The binder covers a mostly helical surface of AdaA, a bifunctional transcriptional activator and DNA repair enzyme from Pseudovibrio. On this surface, aromatic and aliphatic side chains lie alongside charged ones.

Target sequence: MDYIEQNICEDLSLAQIADAACFSPYHFHRIFKAMTGETVNQFTSRVRVEKAARRLKQNASISITDAALDMGFASPSTFARSFQARFGMSASQWRRDATASVEAFDGETMVLERPASELVADKVEVCKLEPRTVAYVRRTGNFQERPEIFGEAFGALMAWAGPRGLMHGAEMMCLFHDDPQVTDVEQMRFSSCLTLRGPANVEGEVGKMVVGGGRYACGHFVITHDQSQAAWEYMYGTWLPLSGYEPENIPCFQLYPSMTGETGPQSAVICIPVRPLS

Starting 69-residue minibinder: SNSEEKIMEVIEETLERFFNKLKKRGGISKEKIEALMGMLAAELVKEFKLYFHGVPEVQKIYNRFIDQL

Structure prediction before any mutation:
Amino acid sequence: MDYIEQNICEDLSLAQIADAACFSPYHFHRIFKAMTGETVNQFTSRVRVEKAARRLKQNASISITDAALDMGFASPSTFARSFQARFGMSASQWRRDATASVEAFDGETMVLERPASELVADKVEVCKLEPRTVAYVRRTGNFQERPEIFGEAFGALMAWAGPRGLMHGAEMMCLFHDDPQVTDVEQMRFSSCLTLRGPANVEGEVGKMVVGGGRYACGHFVITHDQSQAAWEYMYGTWLPLSGYEPENIPCFQLYPSMTGETGPQSAVICIPVRPLS
Amino acid sequence: SNSEEKIMEVIEETLERFFNKLKKRGGISKEKIEALMGMLAAELVKEFKLYFHGVPEVQKIYNRFIDQL
């Protein structure tokens, strides 16, 4: 093994590999999930389970426990749950069922052949955004499963802003701080933000910060709240991979240019910081 | 060992499946495919804790897929 290969082994870390590949780990995880429908962990777990399932069919003498451990499962119970989830039967039933095969299941194929009815942006433009001073309220929690936490955060922000005359003409936005691949879902942070046109004194749970500034891919949508996930998936899974851009290692955000109390579709702009692919 | 070989097989299959998704989608530049595959390789090194001995083997697998571009 030459010196270059040894130095790669000794010096490699997640951050060093990400820097060399020109992507931050945060944006990679979003791209990967958007393109595959799964996290990296879920994707590799499916590979592990499927390889174990094939091996159980091909090798009559291997124990179910050995098949699981050989594929890197930490315990037989973790394997059993993953196997049941993937195939709808136990590994024992699988081995005895002469008609069961990995090729008969369409989990991987279904993800690859999704219908073309997915949401698309009205337009995506790459533009320079000026820095903005915002007042914000930050919350922590699993906001994908508990979306009412967004309403609680904006409500708290409005309760501060309204008496101060700061709501009229202000833009609302939501800033996402954490990488779902690294941060436990109950510790994920977001900031509900209101743009400030001038000086404002903040207090209590309301903070003040500068957001934006730089080049962003801005996807324009007219969507309901339940369509926001699909809009983010379009940006990371469809637009970004086919673009001449790669994401920067700073937070992305969603703008609500004309948020109202009305039900139905409303304007939203998804802003991803980008640089030209070099 | 046998466990290490099986883990490398999982890693190779994972890289292969993602590589095939990138190629089938079309329109993704060679440079972007290299970057995305490199980042997946890095995540797999971390997930399977392959720091010193396993990293050269993952690099060999990665190079084999990139050479097909």

Every structure and effect described here comes from a model's predictions, and none has been checked by experiment. Each candidate makes swaps in the parent sequence, the best binder so far, and is compared with it.

What happens with V10L in the binder's first helix and E43P in its second?

Prediction: This candidate is expected to be a much weaker binder, and it has no reliable pose. V10 packed against target R48, while E43 touched target F28 and hydrogen-bonded to H29. Proline cannot make that bond and probably disturbs the helix, though the larger leucine may contribute.

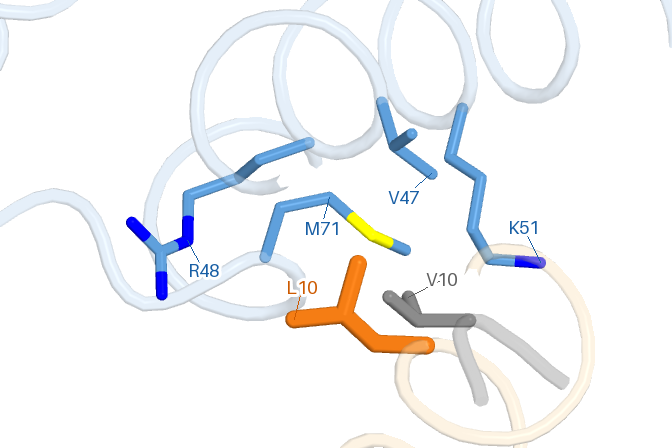
V10L near target V47, R48, K51 and M71, with the old side chain gray, the new one orange and target residues blue. Each close-up shows one of several predicted models, with close polar atoms joined by dashes; the text counts only contacts that most of the models share.

How do E13L in the first helix and Y51L in a loop compare?

Prediction: Binding should be about the same, so the parent stays. L13 keeps the contact with target V47 but loses K51, which binder E9 picks up in a salt bridge as the pose shifts, perhaps compensating. Binder position 51 makes no lasting contact either way.

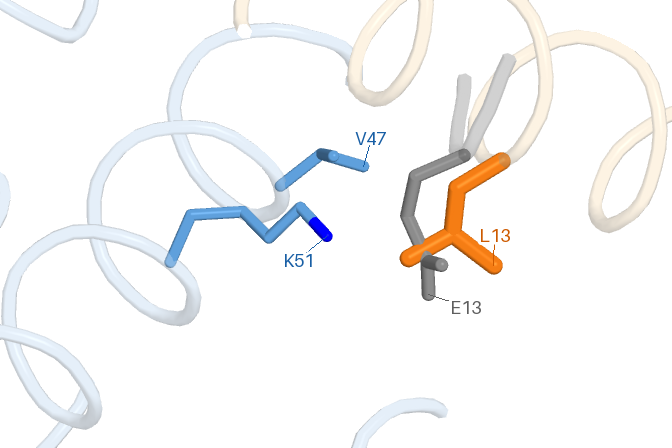
E13L with target V47 and K51.

What about L40Q and E47L, both in the second helix?

Prediction: A far weaker binder is expected, with no dependable pose. L40 sat against target F28, F32 and V40, a greasy patch that probably suits polar glutamine poorly. Leucine at 47 also cannot reproduce glutamate's hydrogen bond to target N41.

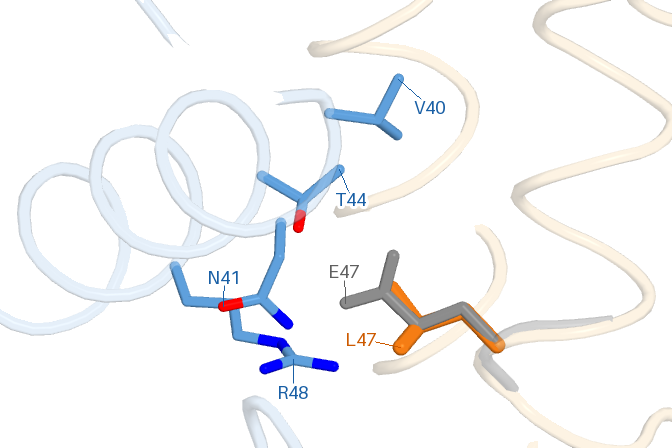
E47L, overlaid on the parent's pose, with target V40, N41, T44 and R48.

Now take L22N in the first helix and A42I in the second. What follows?

Prediction: The pair is expected to bind much more weakly, and the model cannot place it confidently. L22 rested on target M35, and A42 grazed target I17. Asparagine may give up hydrophobic packing, or branched isoleucine may crowd the interface.

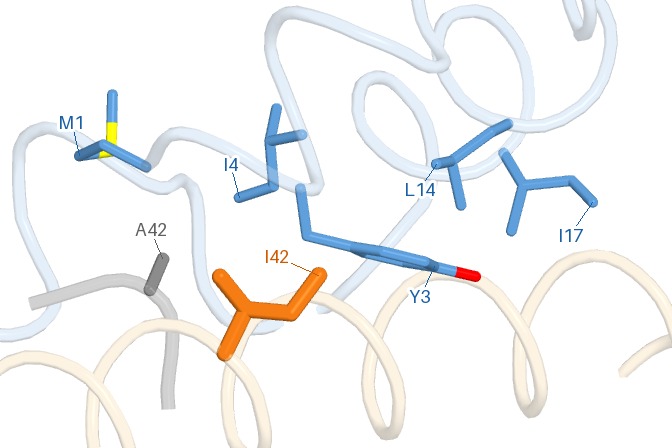
A42I with target I4, L14 and I17.

Where do R17P and L40V, one in each of those helices, lead?

Prediction: The expected result is a much weaker binder without a trustworthy pose. R17 packed on target F43 and V47 and paired with E50. Proline likely distorts the helix, while valine may be too short for the patch that L40 filled.

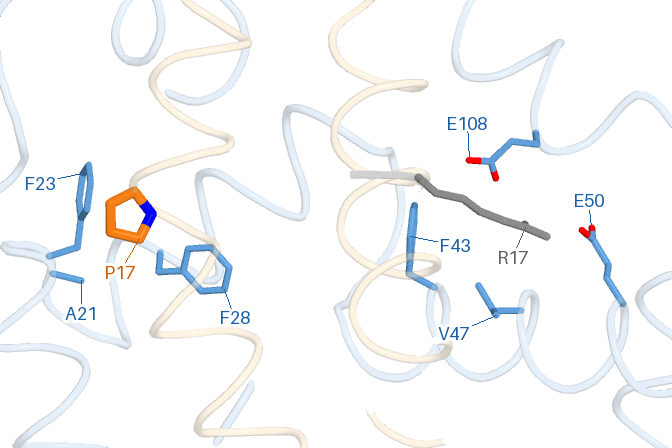
R17P, overlaid on the parent's pose, with target F43, V47 and E50.

What do two lysines in the second helix, E31K and A35K, do?

Prediction: This is expected to be a stronger binder, and it becomes the parent. E31 had no stable contact, and A35 touched target F23. In a shifted pose, both lysines reach target L277 and hydrogen-bond to S278, and K35 forms a salt bridge with target E246. Long, positive side chains seem to suit this edge, although neither swap is tested alone.

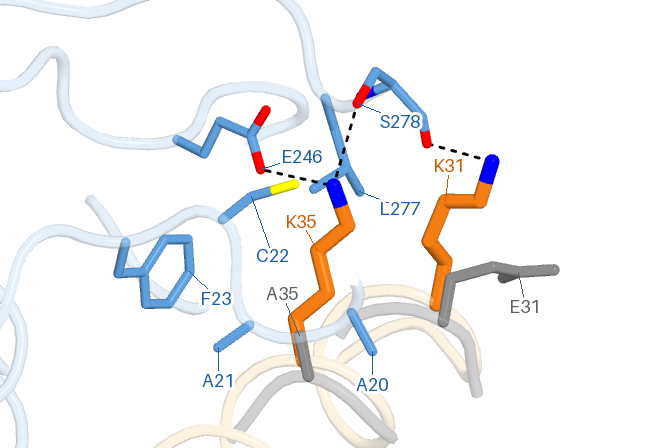
E31K and A35K with target F23, E246, L277 and S278.

How does the binder respond to K6P in the first helix and L36M in the second?

Prediction: Little change in binding is expected, and the parent is retained. P6 still touches target D70 and M71, without lysine's positive charge beside R55. Proline is often tolerated near a helix's start. M36 keeps target I31 but trades F23 and F28 for P241.

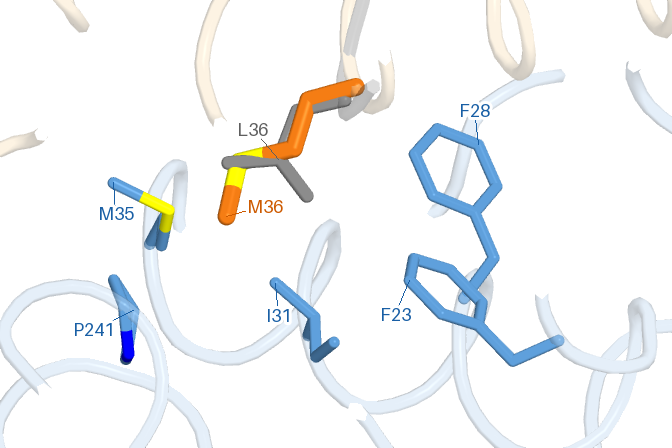
L36M with target F23, F28, I31 and P241.

And K6L with K32T, in the same two helices?

Prediction: A stronger binder is expected, and both swaps carry forward. L6 packs against target R55, D70 and M71, plausibly replacing repulsion from R55 with useful contact. T32 touches only target P241, giving up lysine's packing on F23 and L277 and its backbone hydrogen bonds, so its contacts do not explain the gain.

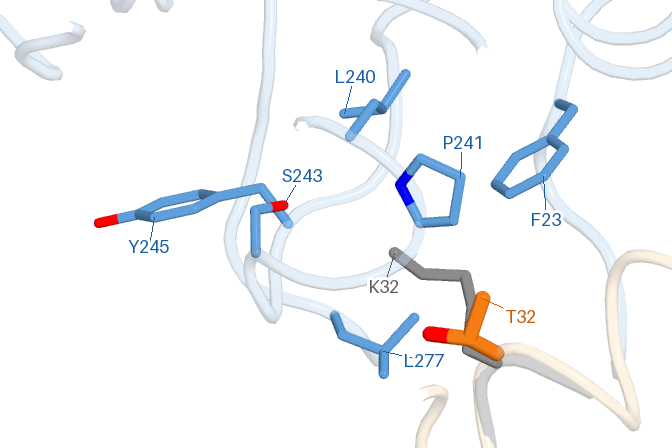
K32T with target F23, P241 and L277.

What comes of shortening two first-helix side chains with E9D and F18L?

Prediction: The candidate is expected to be a weaker binder and is dropped. Position 9 only skims target K51 with either acid. F18 lay against target F32 and T36, whereas leucine touches F32 and F43, and binder V10, I28 and L36 each lose a contact. The aromatic ring may fill this site better, though aspartate also favors helices less than glutamate.

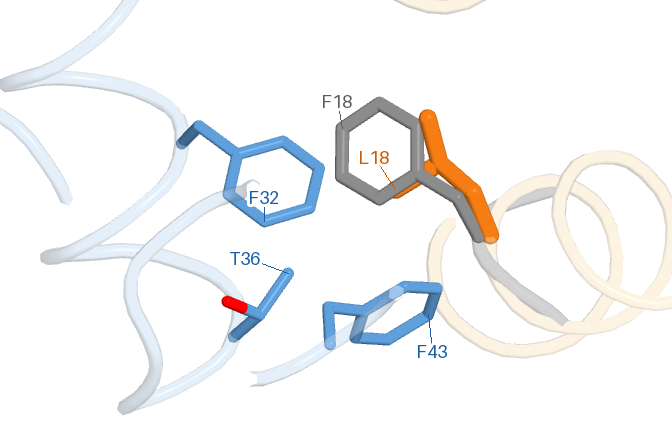
F18L with target F32, T36 and F43.

How do R25E in the first helix and Y51F in the loop fare?

Prediction: Weaker binding is expected, so the parent stands. R25 hydrogen-bonded to target T238 and the backbone of G237, but in the shifted pose E25 merely brushes target L14 and M35. F51 gains a contact with target E148, which apparently does not offset the loss.

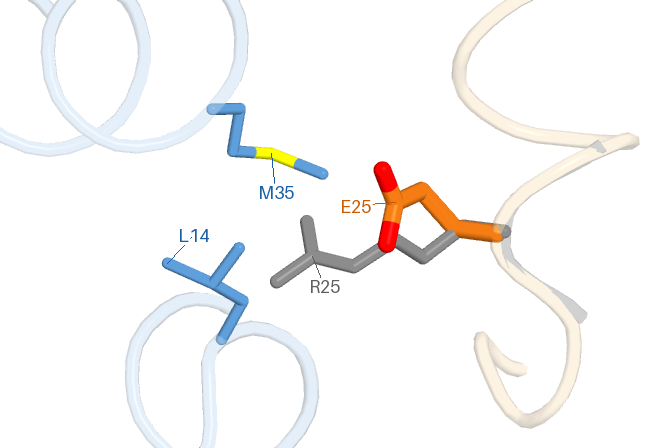
R25E with target L14 and M35, the old binder overlaid on the new pose.

What is the effect of A42S and L44M in the second helix?

Prediction: Binding is expected to hold roughly level, and neither swap is kept. Serine loses alanine's faint contact with target I17. Flexible methionine settles against target T44, which leucine hardly reached, but binder E47 loses its hydrogen bond to target N41. These small changes may cancel.

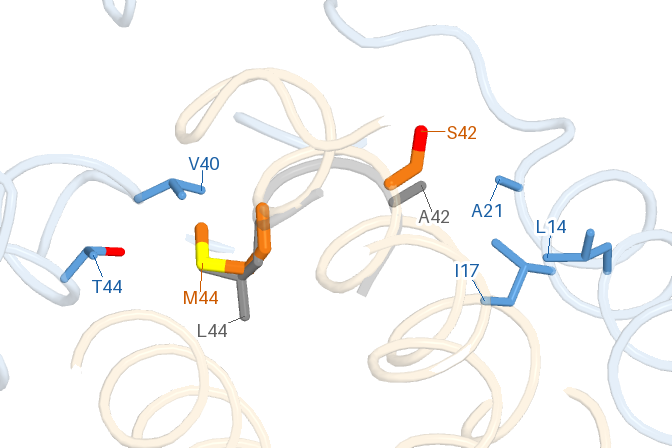
A42S and L44M with target I17, V40 and T44.

What if S29P in a loop accompanies Q59K in the third helix?

Prediction: Together they are expected to make a stronger binder, the new parent. Both original residues had only glancing contacts. P29 now packs on target L277 and may stiffen the loop. K59 lies along target Q16 and I17 and hydrogen-bonds to their backbone, where carbonyl oxygens suit its amine. Either swap could account for the gain.

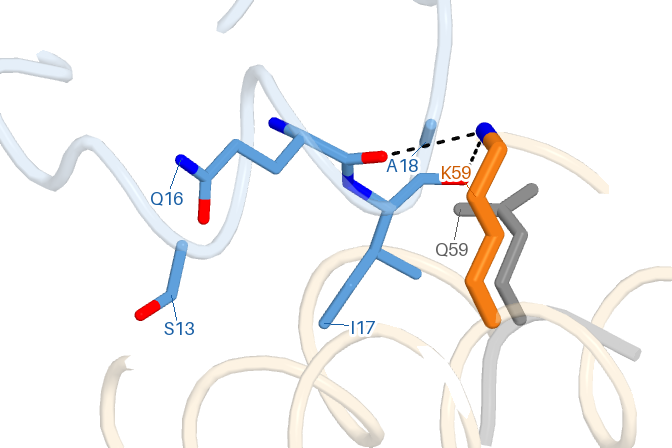
Q59K with target S13, Q16, I17 and A18.

What should we expect from L6E and K21A in the first helix?

Prediction: Affinity is modelled as about equal, leaving the parent in place. E6 turns leucine's packing on target R55 into a salt bridge. A21 touches target L112 but gives up lysine's contact with F43 and salt bridge with E113, so one ion pair may balance another.

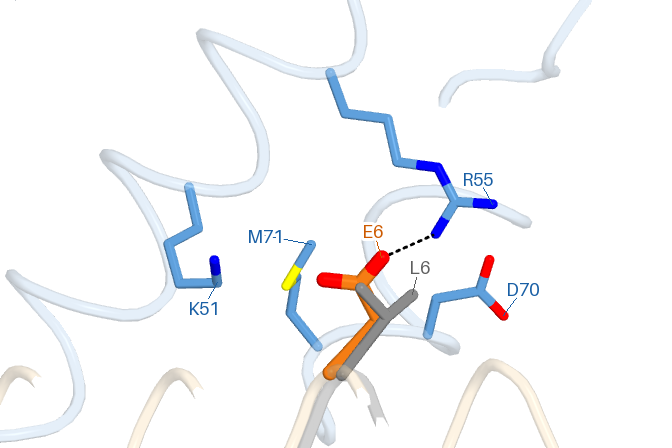
L6E with target R55, D70 and M71.

Next, how do K31V and G38Y in the second helix behave?

Prediction: No clear change in binding is expected, and the parent remains. V31 keeps target L277 but loses S278. Where glycine scarcely met the target, tyrosine packs on its I17, A18, A20 and A21 and adds backbone hydrogen bonds. Binder K35 and V55 lose contacts, perhaps offsetting this.

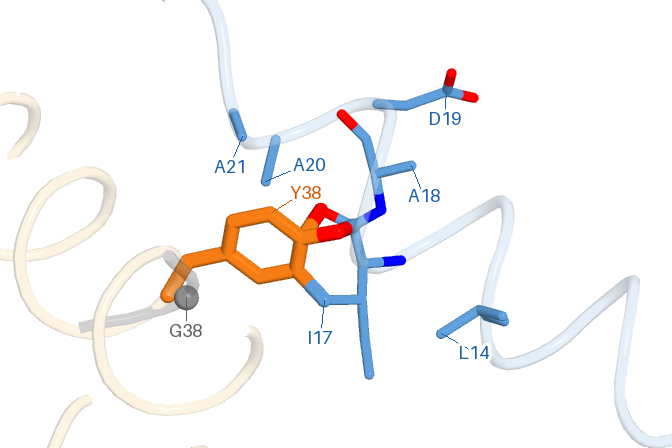
G38Y with target I17, A18, A20 and A21.

What results from R17E in the first helix and Y62F in the third?

Prediction: This should be a comparable binder, and it is not adopted. Position 17 switches its salt bridge from target E50 to R46, keeping F43 but losing V47. With both charges nearby, either sign seems workable. F62 retains little of tyrosine's packing on target I17 and A18.

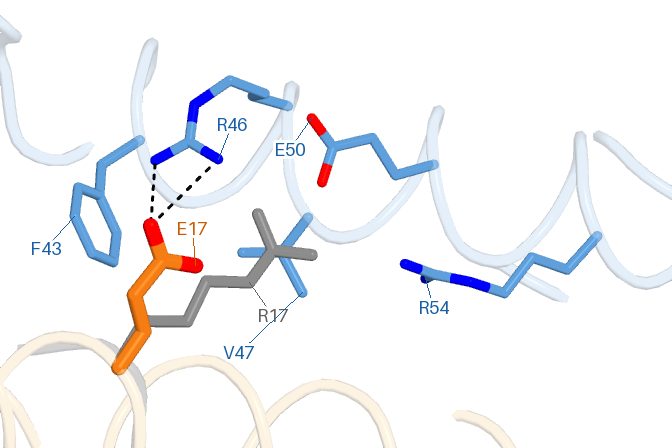
R17E with target F43, R46, V47 and E50.

How about E13R in the first helix with K31D in the second?

Prediction: This candidate is expected to be a far weaker binder and is set aside. R13 still touches target V47, and D31 keeps target L277 but loses S278. Binder K35 and K59 also shed contacts. These losses hardly explain so large a drop. Repulsion of R13 by target K51, or of D31 by target E246, is possible.

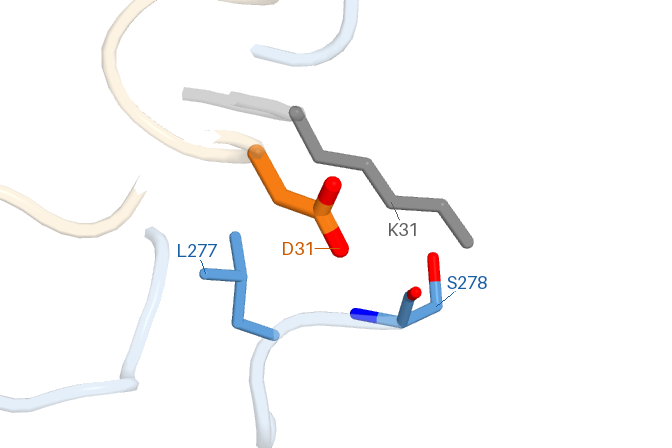
K31D with target L277 and S278.

The best design carries K6L, S29P, E31K, K32T, A35K and Q59K. It is expected to be a far stronger binder than the starting design, and its interface is modelled confidently.

Final sequence: SNSEELIMEVIEETLERFFNKLKKRGGIPKKTIEKLMGMLAAELVKEFKLYFHGVPEVKKIYNRFIDQL

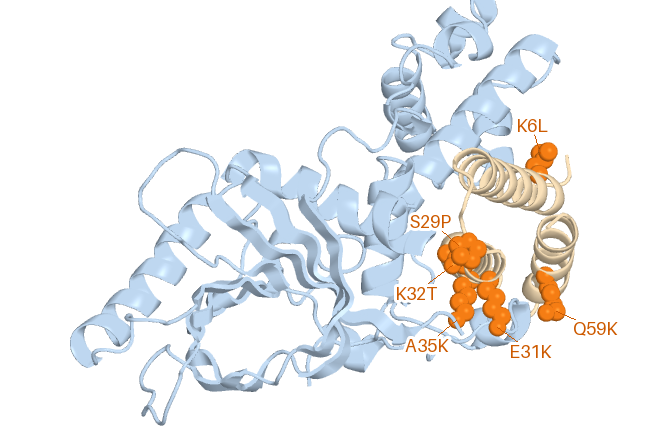
The final complex, with the target pale blue, the binder pale orange and side chains changed from the start as orange spheres.

The predictions favor a hydrophobic center, with binder F18, L22, L36, M39 and L40 covering target F23, F28, I31, F32 and M35, and E43 hydrogen-bonding to target H29. At the edges, they favor lysines at binder 31 and 35 toward target E246 and S278, proline at 29 against target L277, and lysine at 59 toward the backbone of target Q16 and I17. Beside target R55, binder position 6 appears to accept leucine or glutamate.

They argue against proline at binder 17 or 43, smaller or polar residues at 18, 22 and 40, and acids at 25 or 31. Because every swap comes in a pair, these single-position preferences remain inferences.